# Side-chain changes in a minibinder against a Trueperella carbohydrate-binding protein

The starting design was a 63-residue, three-helix minibinder that lay with its second and third helices against a carbohydrate-binding protein from Trueperella. All structures and outcomes here were computed, and none came from measurement.

Target sequence: MDVAELSDSELAQLANAVRVEQDRRQNEALVEKQIIEAVKKIQLEDGTRPRPARPYVQPVGAHDAYTRGDTVVWDGGLWESQLAVNVWPPQSVAGAWERIGVAPTNEPDGEREGAPEWVPGLAMVAGDLVSYQGSVYRVVQAHTAQVGWAPPAVPALFSKI

Starting design: SLEEMLKMAKEFKKETEKPSYKELFSLLEKPLEASIKGSSPNAPSPEFLSKNAQPILIAYSRR

A model of the two together, with the target as the first chain:
Amino acid sequence: MDVAELSDSELAQLANAVRVEQDRRQNEALVEKQIIEAVKKIQLEDGTRPRPARPYVQPVGAHDAYTRGDTVVWDGGLWESQLAVNVWPPQSVAGAWERIGVAPTNEPDGEREGAPEWVPGLAMVAGDLVSYQGSVYRVVQAHTAQVGWAPPAVPALFSKI
Amino acid sequence: SLEEMLKMAKEFKKETEKPSYKELFSLLEKPLEASIKGSSPNAPSPEFLSKNAQPILIAYSRR
């Protein structure tokens, strides 16, 4: 579209349509943020947050609903919630979950509630806990463990707890 | 439907004794009303509400 060719009336109509759509998108983002904050408040009151990656459990209400970025194990895969508030099983609603990897094959609560020992080749996602040389670290961003990237050596990838 | 979701939000808001749930359902009522009535040009779309409000209402109804 060549905006220089529009009449004054056509240009005003286009500008108004753009403004209306921008306002709508901004309002949706605000509503989404408010819903997520309210759900997190309920989850803190009920003691169900933080929510580690575990087998999918059908939520009963807001206190155990998943939020955007939460991960679950389902059908051998690791799935990430794509909805602000998500109560759907993976694969039951298109776009509700995205498969991001293969599920962990070991016990989720190895040492002291499931902080597995860091080893090269370990696939990790943000929020995971790993143990290394007697300390526990939280993964800051998703990556696969590599030799030379042990938690003390890469503070950009791990936060000591 | 949006109308069914609004009805559920109002009923659940009255039913629950927890202030945090009442707050949540109140947050759902306003955008649902706006989308149904079309009273505001910035009302959330039905698609947005189906993704972000409906799951909460369905999960609560199943408890």
């Amino acid at each position: 579209m060549d905006v220089a060719e529009l009449s004054d009336s056509e240009l005003a109509q286009l500008a108004n349509a753009v403004r209306v759509e921008q306002d709508r998108r901004q309002n949706e983002a605000l509503v989404e943020k408010q819903i997520i904050e309210a759900v997190k408040k309920i989850q803190l009151e009920d003691g169900t947050r933080p929510r580690p990656a575990r087998p999918y459990v059908q939520p009963v209400g807001a206190h155990d609903a998943y939020t955007r970025g939460d991960t679950v194990v389902w059908d051998g895969g690791l799935w990430e919630s794509q909805l602000a508030v998500n109560v759907w099983p993976p694969q039951s609603v298109a776009g509700a979950w995205e498969r991001i990897g293969v599920a962990p094959t070991n016990e989720p609560d190895g040492e002291r509630e499931g902080a597995p020992e860091w080893v090269p080749g370990l696939a990790m996602v943000a929020g995971d806990l790993v143990s290394y040389q007697g300390s526990v670290y939280r993964v800051v961003q998703a990556h696969t463990a590599q030799v030379g990237w042990a938690p003390p050596a890469v503070p950009a990838l791990f936060s000591k707890i | 439907s949006l109308e069914e979701m609004l009805k559920m939000a109002k009923e659940f808001k009255k039913e629950t004794e927890k202030p945090s749930y009442k707050e949540l359902f109140s947050l759902l009522e306003k955008p649902l009303e706006a989308s149904i009535k079309g009273s505001s040009p910035n009302a959330p779309s039905p698609e947005f509400l189906s993704k972000n409000a409906q799951p909460i209402l369905i999960a609560y109804s199943r408890r």

Binder helix 2 ran along a target helix, setting L24, L27, L28 and P31 against a largely nonpolar stripe of target residues V31, Q34, I35, A38, V39 and I42. At one end, binder K18, S20 and E23 made polar contacts with target D46, E45 and K41. At the other, binder loop residues N42 and S45 hydrogen-bonded to target N27 and E28. Binder helix 3 rested F48 on the same target helix and continued across the target loops around G61 and V85.

## 1. S20→N

The S20→N mutant ranked about level with the starting design, which remained the parent. In binder helix 2, serine had hydrogen-bonded to target E45. Asparagine kept that bond and also reached target K41 and I42, but this extra contact from a polar side chain brought no predicted benefit.

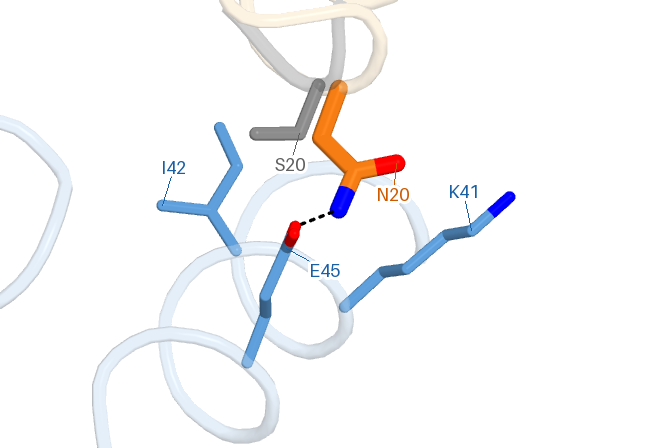
S20→N beside target K41, I42 and E45, with the old side chain in gray, the new one in orange and target residues in blue. Here and below, any dashes link polar atoms that lie close in one sampled model; the description keeps to bonds found in a majority of the models.

## 2. P31→N

With P31→N in helix 2, the design ranked higher and became the new parent. Both residues touched target V31, while nearby binder L27 gained contact with target I35. Proline lacks a backbone NH and tends to distort helices, so its removal may have let helix 2 settle better against the target.

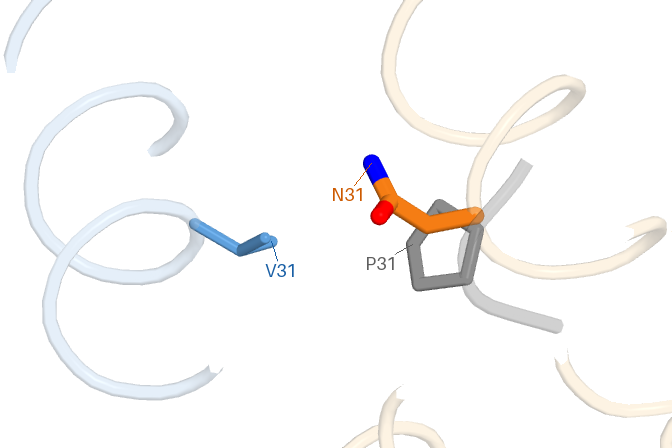
P31→N in the binder, next to target V31.

## 3. L24→Q

The predicted effect of L24→Q was negative, and the change was dropped. Leucine had nestled among target A38, V39 and I42, whereas glutamine met only I42. A new hydrogen bond from binder Y21 to target D46 did not compensate. A polar amide probably suited this hydrophobic patch less well than leucine's branched hydrocarbon.

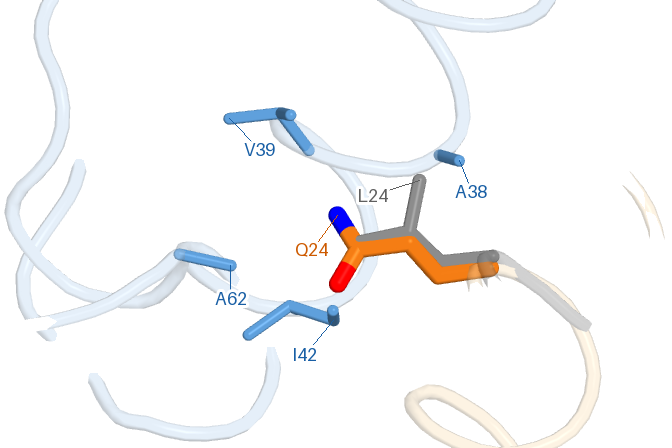
L24→Q with target A38, V39, I42 and A62.

## 4. S20→L, Y21→E and F48→S

Together, S20→L, Y21→E and F48→S came out ahead in the prediction, and all were carried forward. L20 traded the hydrogen bond to target E45 for packing against K41, I42 and E45, whose carbon chains offer nonpolar surface. E21 only grazed target I42, where tyrosine had rested, and the salt bridge from binder K18 to target D46 disappeared.

In helix 3, S48 kept target E28 but gave up V31 and E32. Meanwhile, binder P44, N52 and P55 picked up target V31, E32 and V85, respectively. This mutant alone could not show which change helped.

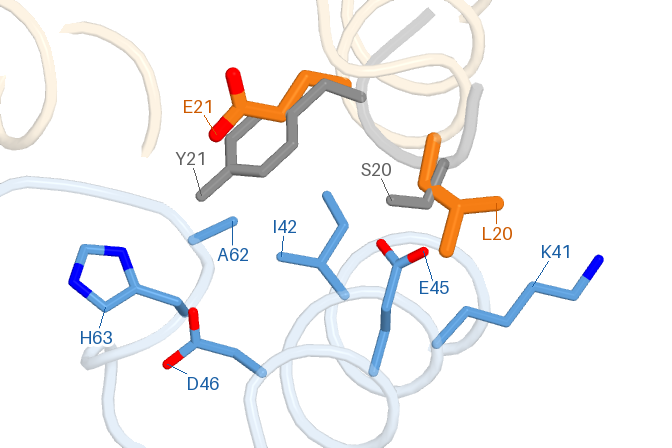
S20→L and Y21→E near target K41, I42, E45 and D46.

## 5. L20→E, E21→T and L28→A

The mutant carrying L20→E, E21→T and L28→A ranked far lower than the parent. It could not be placed reliably on the target, so its contacts were unknown. Glutamate at position 20 may have been repelled by target E45, and alanine may have been too short to cover target I35 as L28 had, but the changes were not separated.

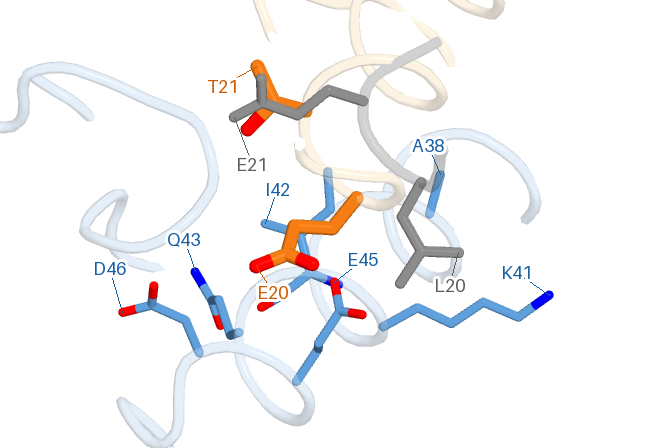
L20→E and E21→T overlaid on the parent's pose, near target K41, I42, E45 and D46.

## 6. N42→T

Predicted affinity was far lower after the single loop change N42→T. Asparagine had lain against target R24 and N27, with a backbone hydrogen bond to N27, whereas the mutant had no dependable binding geometry. Threonine branches close to the backbone and lacks the amide, so it may have altered the loop's shape or its fit to this polar surface.

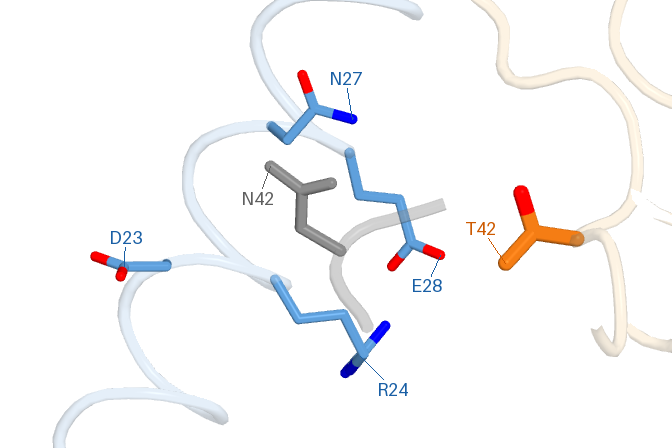
N42→T superimposed on the parent's pose, with target D23, R24, N27 and E28.

## 7. L24→V, A43→Y and I58→Y

Combining L24→V, A43→Y and I58→Y gave a mutant that ranked far worse, with no trustworthy placement. In the parent, L24 met target A38 and I42, A43 brushed target R24, and I58 leaned on target W88. A shorter side chain in helix 2 or added bulk in the loop or helix 3 could each have disturbed the fit.

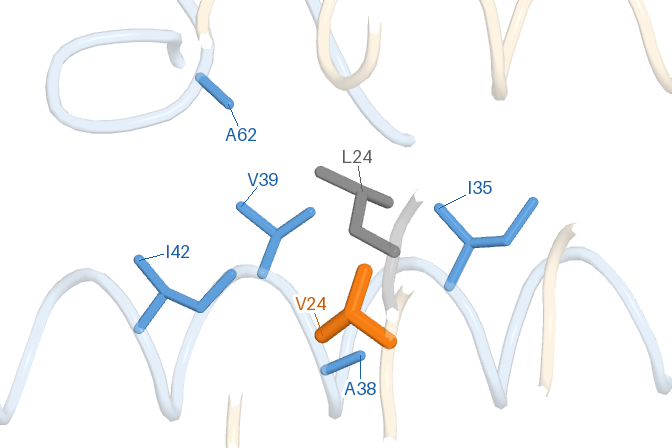
L24→V among target I35, A38, V39, I42 and A62.

## 8. S48→F

The reversion S48→F had a positive predicted effect and gave the next parent. Serine had reached only target E28, while phenylalanine also covered V31 and E32. The contacts that binder P44, N52 and P55 had gained in mutant 4 were lost, suggesting that a ring over target V31 and the glutamate stems was worth more. The result also implied that mutant 4 owed its advantage to S20→L, Y21→E or both.

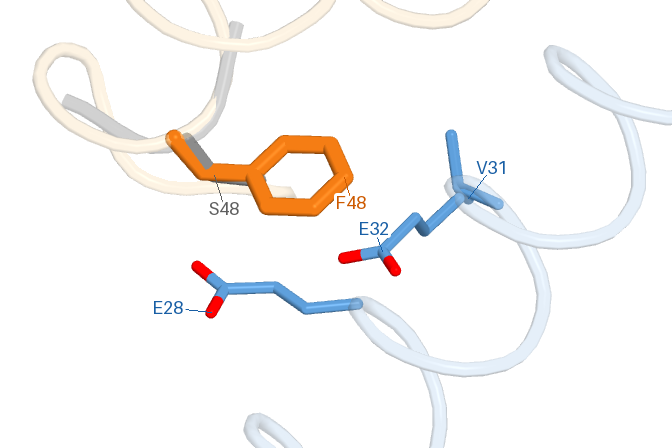
S48→F against target E28, V31 and E32.

## 9. N31→Q

N31→Q left the ranking essentially unchanged, so the parent kept asparagine. Either amide contacted target V31, and the extra methylene made no evident difference. This fitted the idea that the earlier gain at binder position 31 came from removing proline.

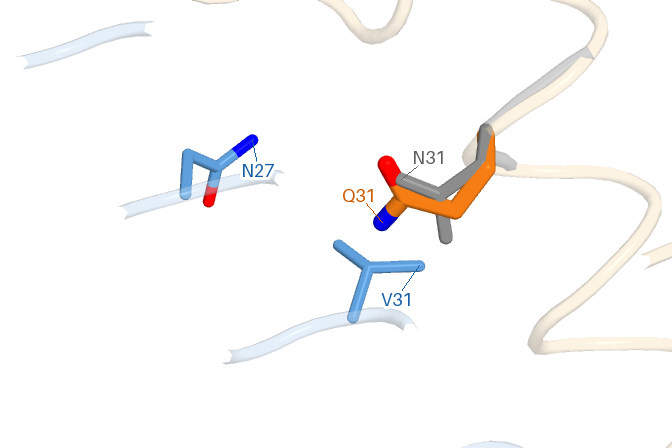
N31→Q with target N27 and V31.

## 10. P55→I

P55→I, in helix 3, came out far behind in the prediction. Proline had touched target V87, and isoleucine spread across V85, N86, V87 and W88. Farther along the helix, however, binder A59 lost target P59, and binder R62 lost both its contact with target Q58 and its hydrogen bond to the P59 backbone. The larger side chain may have shifted the end of the helix away from that loop.

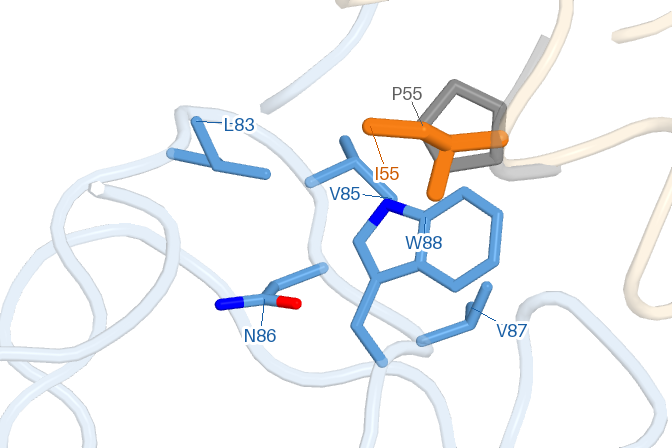
P55→I beside target L83, V85, N86, V87 and W88.

## 11. N42→V, A59→G and Y60→F

The predicted effect of N42→V, A59→G and Y60→F was strongly negative, and no reliable complex emerged. In the parent, N42 met target D23, R24 and N27, and A59 sat among target P59, V60, G61 and V87. Binder Y60 lay on target G61 and A62 and hydrogen-bonded to the A62 backbone. The changes removed an amide, a methyl and a hydroxyl from these sites, and any of those losses might have contributed.

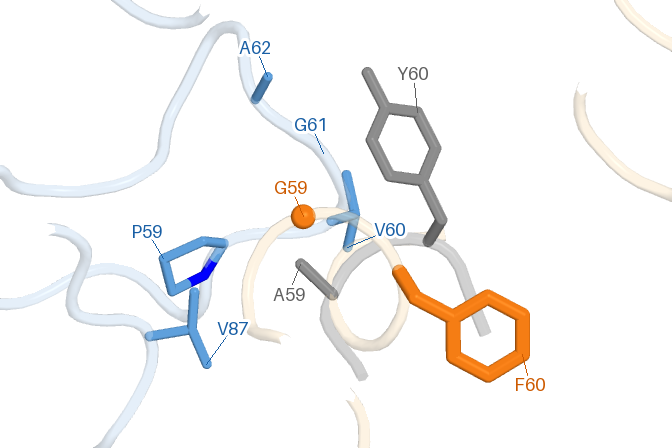
A59→G and Y60→F laid onto the parent's pose, with target P59, V60, G61, A62 and V87.

## 12. L20→F

The L20→F mutant ranked lower than the parent. Phenylalanine retained target K41 and E45 but lost I42, although binder E21 now met I42 and binder E23 formed a salt bridge with K41. Leucine's shape and nonpolar character probably suited the site better. Reaching I42 was unlikely to be the whole explanation, since asparagine had done so without benefit in mutant 1.

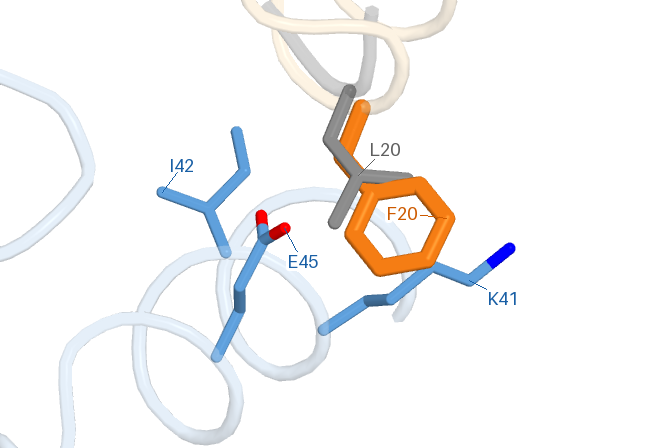
L20→F next to target K41, I42 and E45.

## 13. L20→N, P41→F and N42→S

With L20→N, P41→F and N42→S, predicted affinity was much lower. N20 hydrogen-bonded to target E45 but lost I42, and F41 merely skimmed target V20 and R24. S42 preserved the backbone hydrogen bond to target N27 while losing D23 and R24. Binder A59 and R62 also lost their links to target P59. With losses so widely spread, no single change could be blamed.

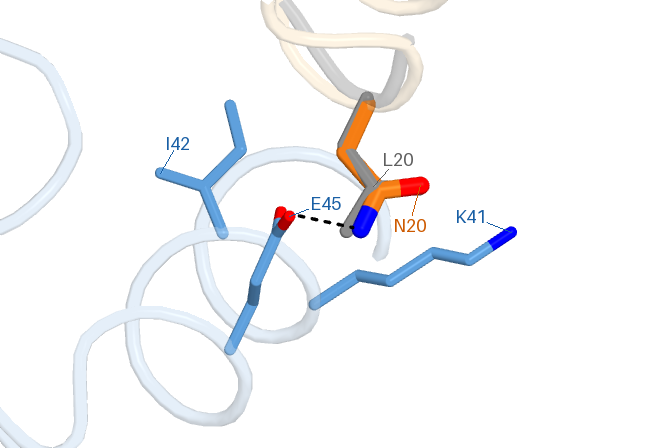
L20→N with target K41, I42 and E45.

## 14. N42→Y, F48→S and Y60→F

The set N42→Y, F48→S and Y60→F ranked far below the parent. Y42 kept the backbone bond to target N27, but lay against V20 and D23 and no longer met R24. S48 again reached only target E28, F60 made no stable contact, and binder A59 and R62 lost packing along target Q58 to V60. Serine at position 48 had already ranked below phenylalanine, but its share of this drop was unclear.

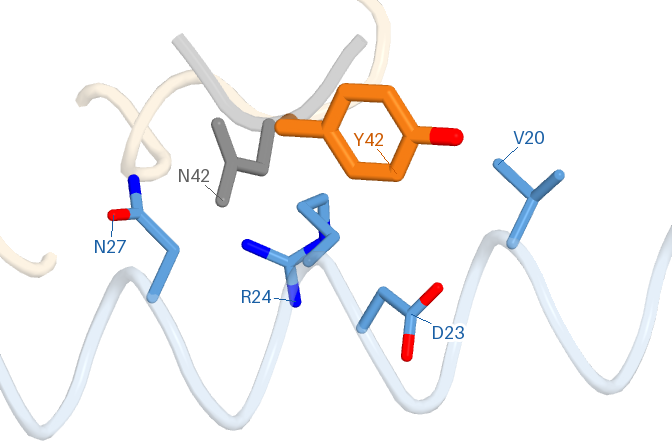
N42→Y near target V20, D23, R24 and N27.

## 15. A9→V, E21→Y and Y60→F

A mutant with A9→V, E21→Y and Y60→F fell far behind in the prediction. Position 9, in helix 1, had no lasting target contact with either residue. Y21 regained target I42 and A62, but F60 lost tyrosine's packing and hydrogen bond, and binder R63 lost its packing against target V60. These losses pointed toward the end of helix 3, without isolating the cause.

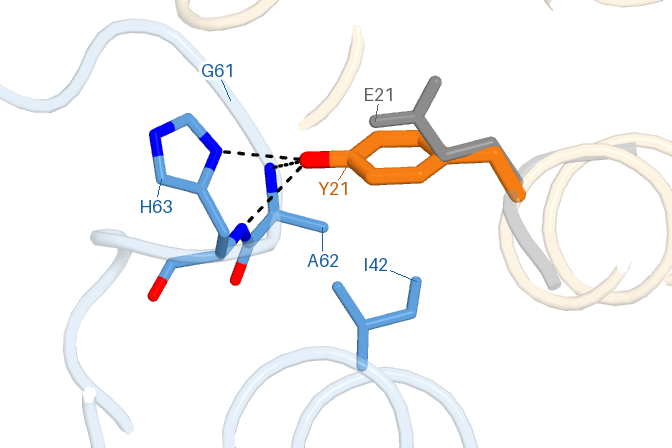
E21→Y with target I42, G61, A62 and H63.

## 16. Y60→F

On its own, Y60→F ranked far worse than the parent. The ring still lay against target G61 and A62, but the hydrogen bond to the A62 backbone was gone. Because the residues differ only by a hydroxyl, that bond probably helped anchor helix 3. This change could have accounted for much of the decline in mutants 11, 14 and 15.

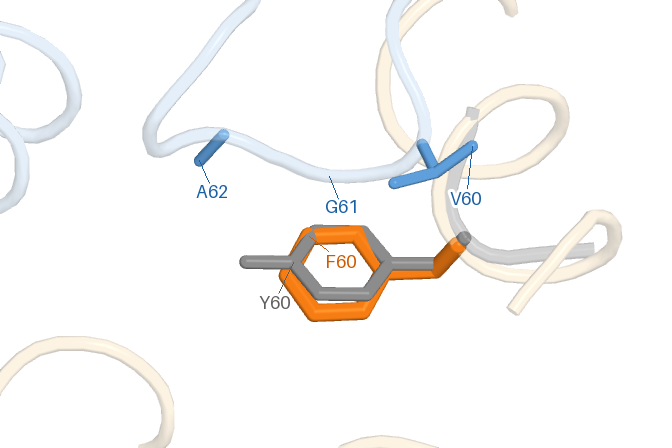
Y60→F beside target V60, G61 and A62.

## 17. A43→Y

The loop change A43→Y had a large negative predicted effect. Tyrosine, like alanine, made only glancing contact with target R24. Elsewhere, binder R62 lost its hydrogen bond to the backbone of target P59. The local contacts did not explain so large a drop.

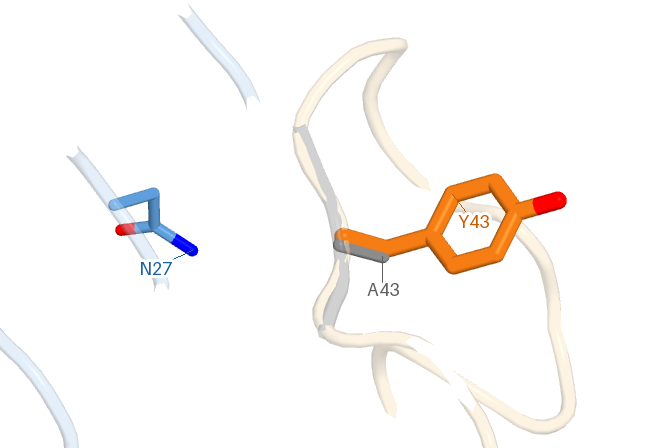
A43→Y with target N27.

## 18. F48→R

Predicted affinity was far lower with F48→R. Arginine formed salt bridges with target E28 and E32 but left V31, which binder P44 touched instead. Binder I56 moved from target V85 to V39, and binder E23 paired with target K41. Exposed charge pairs compete with water, and here they apparently could not replace the ring's nonpolar packing.

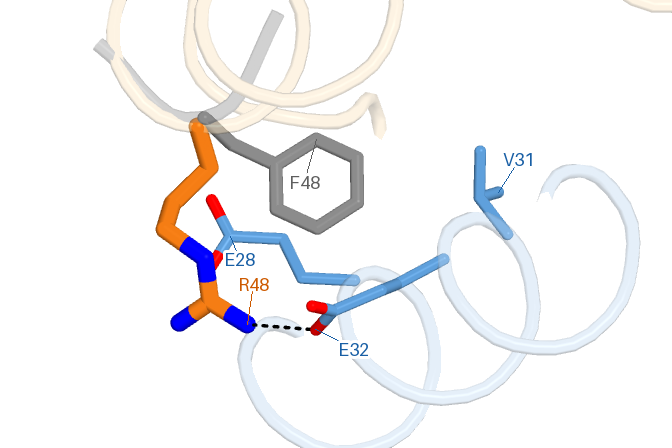
F48→R against target E28, V31 and E32.

## The final design and what the predictions favor

The best design was mutant 8, which ranked far higher than the start. It carried S20→L, Y21→E and P31→N, with the original F48 restored, and its interface was predicted with confidence.

Final design: SLEEMLKMAKEFKKETEKPLEKELFSLLEKNLEASIKGSSPNAPSPEFLSKNAQPILIAYSRR

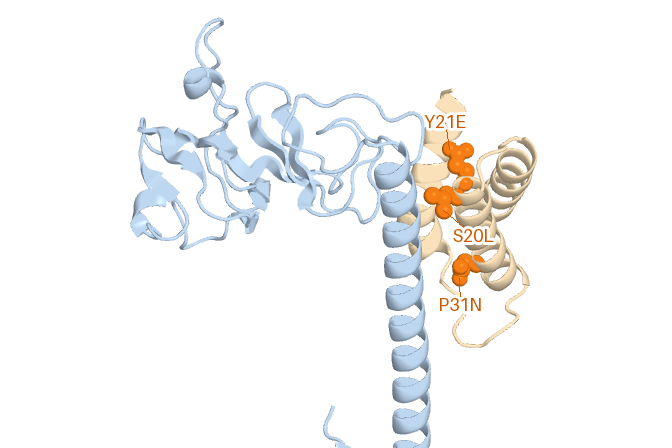
The whole final complex, with the target in pale blue, the binder in pale orange and side chains that differ from the start as orange spheres.

Along the target helix, the predictions favor nonpolar side chains of matching shape: leucine at binder position 20 against target K41, I42 and E45, leucine at 24 against A38, V39 and I42, and phenylalanine at 48 over E28, V31 and E32. Binder L27 and L28 cover target I35, though neither was changed alone. At binder position 31, asparagine is favored over proline, and glutamine serves about equally.

At the edges of the interface, the predictions favor particular polar groups. Binder N42 fits against target D23, R24 and N27, with binder S45 bonding to E28 nearby. Binder position 60 calls for tyrosine, whose hydroxyl can reach the target A62 backbone. Around it, the best model keeps binder P55 and A59 compact, I58 against target W88, and R62 and R63 bonded to the backbone of the target loops.

The changes to avoid, by these predictions, are glutamine at binder position 24, phenylalanine at 20 or 60, threonine at 42, tyrosine at 43, serine or arginine at 48, and isoleucine at 55. Added contacts and salt bridges were generally not favored when they cost the binder its nonpolar fit on the target helix or its hydrogen bonds to the target backbone.